Student: The target is a PqqD family protein from Methylocystis echinoides: MQPDCKRVYKRVEGVEFNETHDGMLVYDETGEKVHFVNLTASAILELCDGETDVEDMTNIMQEAFDLPAPPVEEVNECVTVLLSQGLIRVCGQS

The starting design is an antibody Fv: VH: QVQLQQPGAEVVKPGASVRLSCKASGYLFRYFIMNWVKQRPGQGLEWIGNIYALLGIINHNEKFKSKATLTADTSSSTAYMQLSSLTSDDSAVYYCARSSRFAPQFRYWGQGTTLTVSS VL: DVQMTQSPASLSVSVGETVTITCRASENVYNYVAWYQQKQGKSPQLLVYAGSKLAAGVPSRFSGSGSGTQYSLKINSLQSEDFGSYYCQHYYNGVFTFGSGTKLEIK

Here is the predicted structure of the unmutated complex.
Amino acid sequence: MQPDCKRVYKRVEGVEFNETHDGMLVYDETGEKVHFVNLTASAILELCDGETDVEDMTNIMQEAFDLPAPPVEEVNECVTVLLSQGLIRVCGQS
Amino acid sequence: QVQLQQPGAEVVKPGASVRLSCKASGYLFRYFIMNWVKQRPGQGLEWIGNIYALLGIINHNEKFKSKATLTADTSSSTAYMQLSSLTSDDSAVYYCARSSRFAPQFRYWGQGTTLTVSS
Amino acid sequence: DVQMTQSPASLSVSVGETVTITCRASENVYNYVAWYQQKQGKSPQLLVYAGSKLAAGVPSRFSGSGSGTQYSLKINSLQSEDFGSYYCQHYYNGVFTFGSGTKLEIK
Repeated sequence: MQPDCKRVYKRVEGVEFNETHDGMLVYDETGEKVHFVNLTASAILELCDGETDVEDMTNIMQEAFDLPAPPVEEVNECVTVLLSQGLIRVCGQS
Repeated sequence: QVQLQQPGAEVVKPGASVRLSCKASGYLFRYFIMNWVKQRPGQGLEWIGNIYALLGIINHNEKFKSKATLTADTSSSTAYMQLSSLTSDDSAVYYCARSSRFAPQFRYWGQGTTLTVSS
Repeated sequence: DVQMTQSPASLSVSVGETVTITCRASENVYNYVAWYQQKQGKSPQLLVYAGSKLAAGVPSRFSGSGSGTQYSLKINSLQSEDFGSYYCQHYYNGVFTFGSGTKLEIK
């Protein structure tokens, strides 16, 4: 399945971040749930601002972590998980 | 390549204010955090604070909260630090340094601005 | 706030010797520790991050180690270009704290 690198996602309303030593606790106000996400997922959550597409996410992640190539598969897998957890929604395409 | 450009020196009078600049290039400015660090002559490094334009977040070392005001202009990729009510204790080298939430270490540094507060 | 106690404050050594600089945290810091080198008149440069990961371009004679409250920077077989000041740094939740520094001088 081809990932859509131009798709844009947005955090659902009321998502709050609480950093821990192993990752991040994310409070989902709408569901009154607490989720634990690792550092990679927390980074992608922050980029889900309704304006940053998947291509930009991969390039930003590559630079921030000094990776040899854009982490396309890792970002797409993470976005899929965050969608299934109800932490982000589809916002459109860039 | 990432570069952080700072003026080399500033000379100001006691009681005045000064705005120090740090112009960034080679990366997407608003997605990274700009830090400011003070070093008095012969002294160690002190973290002053930072600004994260993507989320609109500013953090300060409590020691500097009333002394330093941090801003950023994303259109010019420039971070600013204003220091108020200058005294001789403010004479120091001031560095900017880039971090991110994902890689918080200061991998890139400016060359520093030497501030001299002189009567 | 986490306090970082760095020792020694200064150290006189000869080229070829092995040096260890330590930082003790007031509480467990979970490897959120970095080390910087600063040569006189220059900006600091990153050596080690995440407790033990070597930054790109840093010679392998440098190594970081530690866990919990105690962290160390080791320099094997010192070279003449290694003299200068060294700082540890703790980082967490957007806040940073530097250690007081170690001045490494030629004996």

How does it sit on the target?

Tutor: All structures and binding effects here are computed, not measured in a laboratory. Numbering is sequential along each chain.

The antibody covers an acidic, largely helical patch. Heavy-chain R30 forms salt bridges with target D49 and E51, while heavy-chain R98, R101 and R107 pair with target E63, E46 and D66, respectively. Heavy-chain Y31, F32 and F102 cover nonpolar surface including target A43, L47, I60, A64 and F65. Light-chain tyrosines gather around target H21.

Student: What happens to binding in the opening round, with heavy-chain L28R+L54Y?

Tutor: It is predicted to rise sharply. Heavy-chain L28 rests on target I60, whereas arginine lies against N59 and makes a salt bridge and a backbone hydrogen bond with E63. Heavy-chain L54 only grazes the target, whereas tyrosine meets target L47 and hydrogen-bonds to D49 and the E46 backbone. Hydrogen-bond donors plausibly suit these acidic surroundings, though neither mutation is tested alone. Both carry forward.

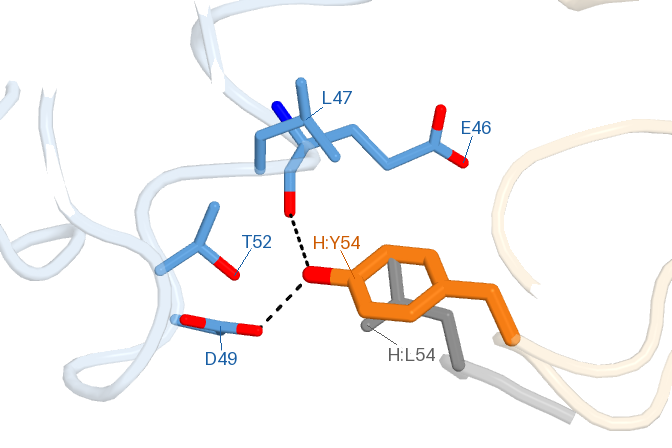
Heavy-chain L54Y beside target E46, L47 and D49, with the old side chain gray, the new one orange and target residues blue. The close-ups each come from a single predicted structure, whose polar contacts are dashed; only those that persist from model to model count as bonds in the text.

Student: What verdict would you give light-chain G94K on top of that?

Tutor: Favourable; predicted binding goes up. Glycine has no lasting contact, while lysine reaches target E19 to form a salt bridge. That pairing of opposite charges probably explains the gain, and the mutation joins the best design so far.

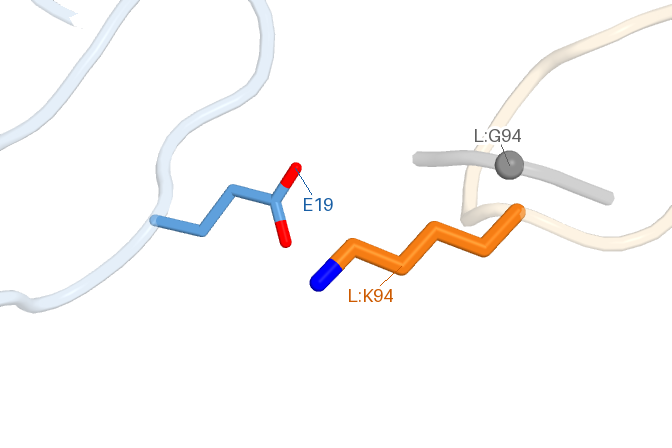
Light-chain G94K beside target E19.

Student: Would you keep or drop heavy-chain Y31W+Y54W+R98K+Y108F?

Tutor: Drop it; predicted binding suffers badly. No reliable pose emerges, so the new contacts are unknown. Beforehand, heavy-chain Y31, Y54 and Y108 hydrogen-bond to target T52, D49 and D66, respectively, and heavy-chain R98 to the target's E63 backbone. Removing the tyrosine hydroxyls may contribute.

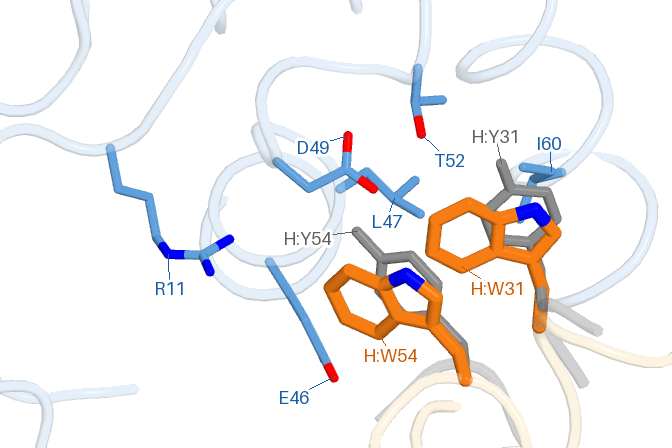
Heavy-chain Y31W+Y54W near target E46, L47, D49, T52 and I60.

Student: What happens with heavy-chain Y27R+Y54K+S100A and light-chain Y32A?

Tutor: Binding is expected to improve. Heavy-chain K54 gives up tyrosine's packing against target L47, but keeps the hydrogen bond to the E46 backbone and makes a salt bridge with D49. Heavy-chain A100 settles against target A64, which serine only brushes.

Meanwhile, heavy-chain position 27 lets go of target E63, and light-chain position 32 loses target H21 and L39. Better charge matching and a snug methyl group may outweigh those losses, but the credit can't be divided. This becomes the best design so far.

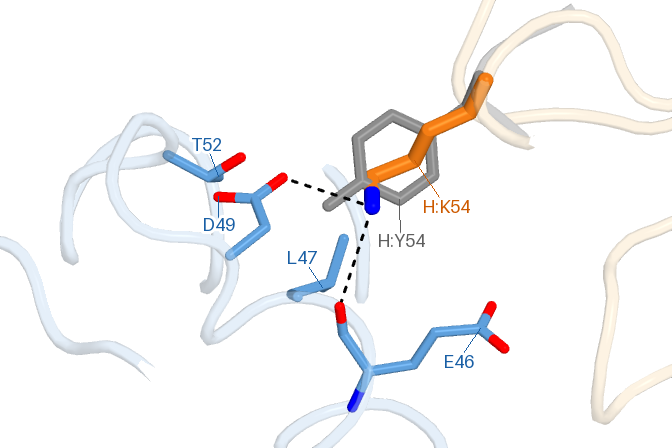
Heavy-chain Y54K beside target E46, L47 and D49.

Student: What is your verdict on heavy-chain R28M+F32P+K54R with light-chain Y30T?

Tutor: Unfavourable; computed binding falls steeply, with no trustworthy pose. In the best design so far, heavy-chain F32 covers target I60, E63 and A64. Proline removes that ring and could distort the loop, although the other mutations may also matter.

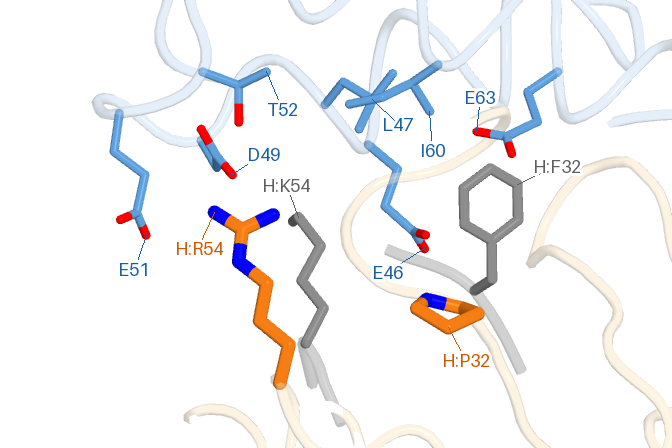
Heavy-chain K54R+F32P, overlaid on the earlier pose, near target E46, D49, I60 and E63.

Student: Would you keep heavy-chain F32N+K54R+A100I+R107N?

Tutor: No; modelled binding is much weaker, and the pose shifts. Heavy-chain N32 loses the ring's packing, and N107 loses the salt bridge to target D66. Heavy-chain R54 pairs with target E46 and D49, and heavy-chain I100 touches target E63 and A64, but these contacts apparently don't compensate.

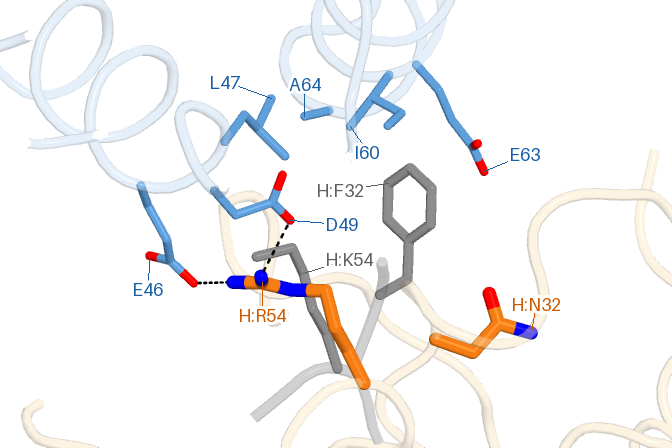
Heavy-chain K54R+F32N near target E46, D49, I60, E63 and A64.

Student: How does binding respond to heavy-chain R28L+Y52S+R101Q with light-chain K94P?

Tutor: It is predicted to plunge, and the antibody sits differently. Heavy-chain S52 loses the hydrogen bond to target E46. Heavy-chain Q101 trades salt bridges with target E19 and E46 for contact with L39 and F65, and light-chain P94 also releases target E19. Heavy-chain L28 now lies among target A43, L47 and I60. The lost polar links may have helped set the orientation.

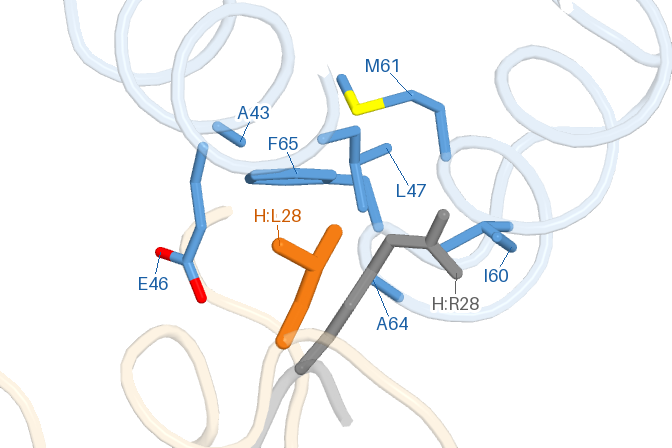
Heavy-chain R28L near target A43, L47, I60 and A64, with the old binder overlaid on the new pose.

Student: How would you judge heavy-chain R28K+Y52D?

Tutor: Unfavourable; expected binding drops a long way. Heavy-chain K28 finds a salt bridge with target D56, but heavy-chain D52 loses tyrosine's hydrogen bond to target E46. A short, negative side chain facing an acidic patch is a plausible cause, though it isn't isolated.

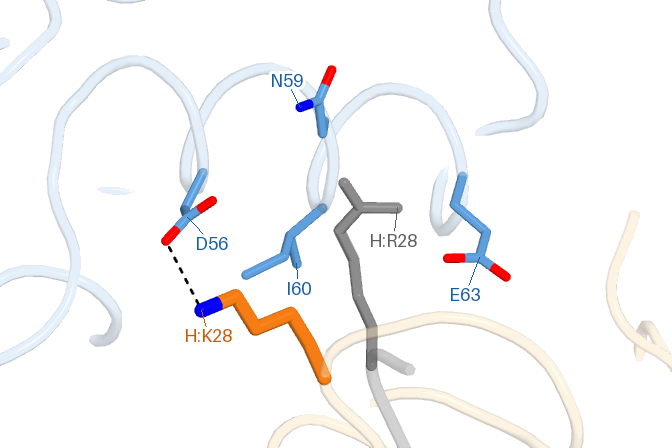
Heavy-chain R28K beside target D56, N59 and I60.

Student: Keep or drop heavy-chain Y31W with light-chain Y30H?

Tutor: Drop it; predicted binding suffers. Tryptophan still covers target L47 and I60 but loses tyrosine's hydrogen bond to T52. Histidine preserves the light-chain contact with target H21. Heavy-chain K54 also loses its bond to the target's E46 backbone, so the cost may lie in hydrogen bonding.

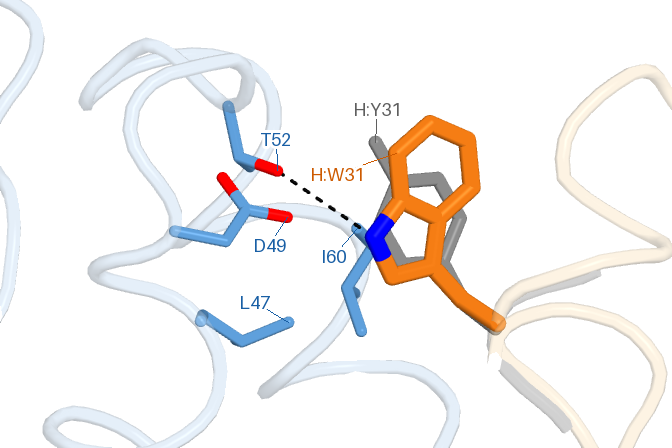
Heavy-chain Y31W beside target L47, T52 and I60.

Student: What happens in the round with heavy-chain R28N+R30F+K54Y+R101F?

Tutor: Computed binding goes far down, and no dependable pose appears. Every mutation removes a positive charge, including the partners of target E19, E46, D49 and E51. That probably drains much of the attraction to this negative surface.

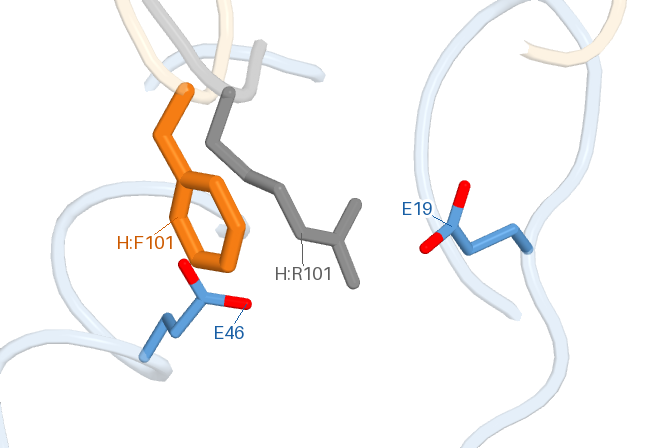
Heavy-chain R101F, overlaid on the earlier pose, near target E19 and E46.

Student: Your verdict on heavy-chain K54L with light-chain Y30N+A56N+Y92W?

Tutor: Unfavourable; binding is predicted to weaken greatly. Leucine cannot reproduce lysine's bonds to target D49 and the E46 backbone. Light-chain N30 nearly leaves target H21, while light-chain W92 leans on it, and light-chain N56 hydrogen-bonds to target D66. Losing the lysine may matter, but the light-chain mutations could too.

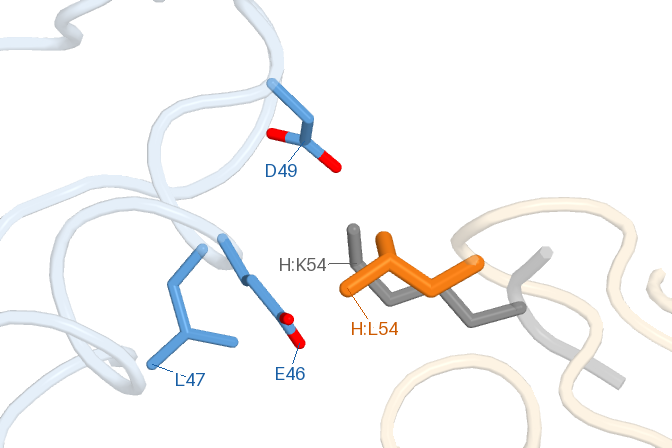
Heavy-chain K54L beside target E46, L47 and D49.

Student: Would you keep heavy-chain A100I alone?

Tutor: No; modelled binding suffers heavily. Alanine touches target A64, and isoleucine reaches E63 as well. However, heavy-chain Y31 loses target L47, and heavy-chain F32 loses target A64. The branched side chain seems to wedge neighbouring residues out of place.

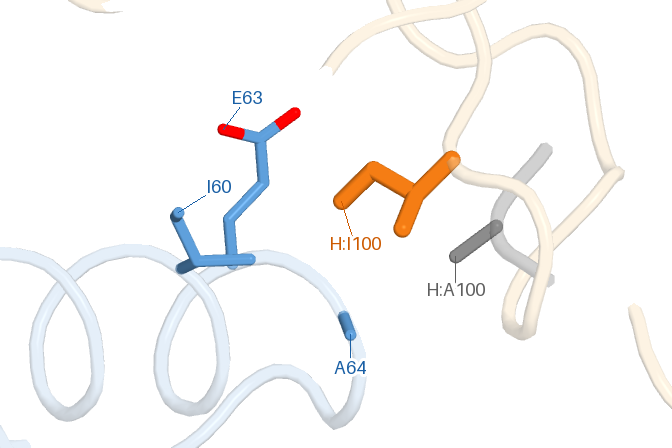
Heavy-chain A100I beside target I60, E63 and A64.

Student: What does heavy-chain A103G do to binding?

Tutor: The prediction is a large fall, with no reliable pose. Alanine's methyl group rests against target F65. Glycine removes it and frees the backbone, so lost packing, a looser loop or both could be responsible.

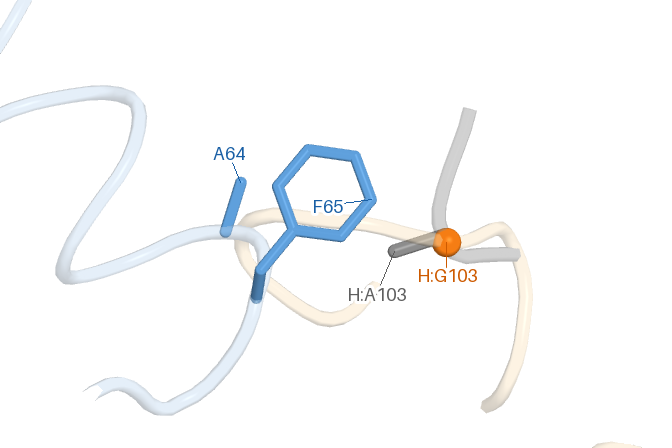
Heavy-chain A103G, overlaid on the earlier pose, near target A64 and F65.

Student: What verdict does heavy-chain R28K+F32S+F102A+R107S get?

Tutor: Unfavourable; predicted binding is far weaker, and the placement is uncertain. Heavy-chain F102 ordinarily spans target M24, L39, S42, A43 and E46, too broad a surface for alanine. Removing that ring, the heavy-chain F32 ring and the salt bridge to target D66 probably strips away too much support.

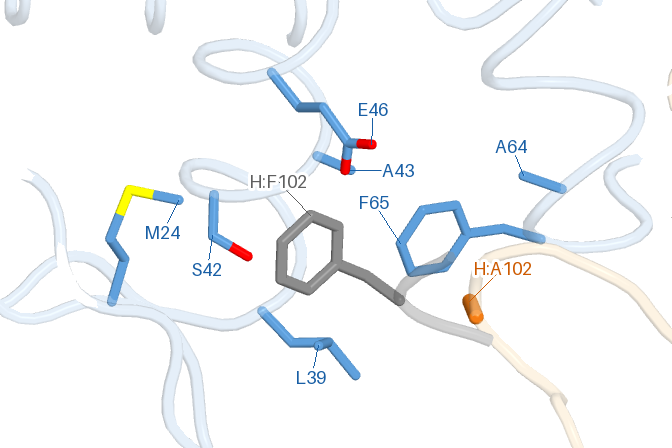
Heavy-chain F102A near target M24, L39, S42, A43 and E46.

Student: Would you keep or drop heavy-chain Y52F+A103W?

Tutor: Drop it; expected binding declines. Tryptophan extends alanine's contact with target F65 to A64 and D66. Phenylalanine, however, lacks the hydroxyl that bonds to target E46, and heavy-chain K54 loses its bond to that residue's backbone. Either those losses or the added bulk could explain it.

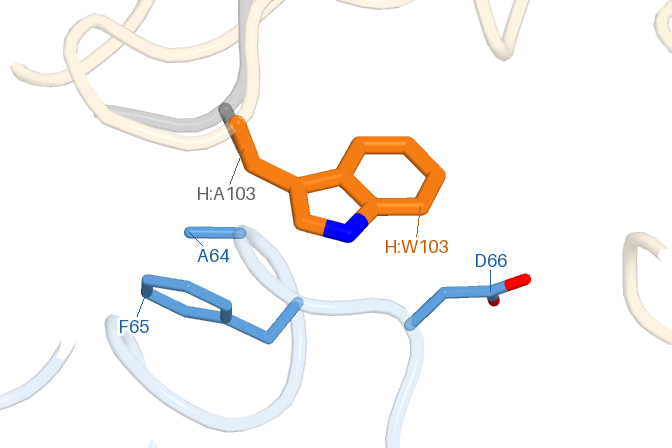
Heavy-chain A103W beside target A64, F65 and D66.

Student: Which design comes out best overall?

Tutor: The one from round four, carrying heavy-chain Y27R+L28R+L54K+S100A and light-chain Y32A+G94K. Its interface is confidently modelled, and it is predicted to bind far better than the start: VH: QVQLQQPGAEVVKPGASVRLSCKASGRRFRYFIMNWVKQRPGQGLEWIGNIYAKLGIINHNEKFKSKATLTADTSSSTAYMQLSSLTSDDSAVYYCARSARFAPQFRYWGQGTTLTVSS VL: DVQMTQSPASLSVSVGETVTITCRASENVYNAVAWYQQKQGKSPQLLVYAGSKLAAGVPSRFSGSGSGTQYSLKINSLQSEDFGSYYCQHYYNKVFTFGSGTKLEIK

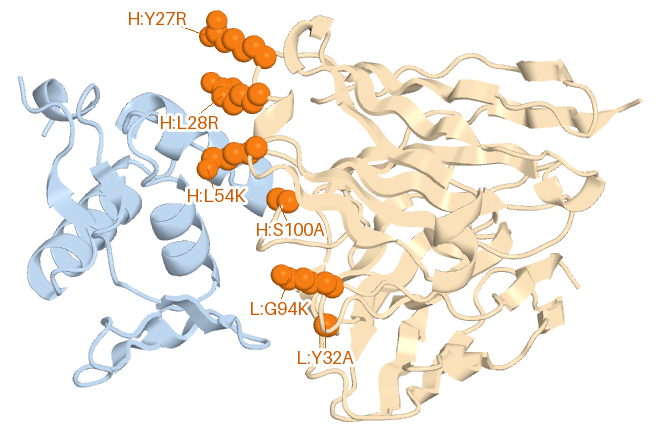
The final complex, with the target pale blue, the binder pale orange and side chains that differ from the start as orange spheres.

Student: So what does this target want from a binder?

Tutor: The predictions favour positive side chains facing its acids: heavy-chain R30, K54, R98, R101 and R107 opposite target E51, D49, E63, E46 and D66, respectively. Light-chain K94, opposite target E19, is the one gain shown in isolation.

They also favour arginine at heavy-chain position 28, aromatic packing from heavy-chain F32 and F102, and tyrosines at heavy-chain 31 and 52 to hydrogen-bond with target T52 and E46, though that evidence comes from combined mutations. Alanine suits heavy-chain 100 and 103, against target A64 and F65.

They argue against isoleucine at heavy-chain 100, glycine at heavy-chain 103, an acid facing target E46, and stripping out the heavy-chain rings, hydroxyls and positive charges that carry this interface.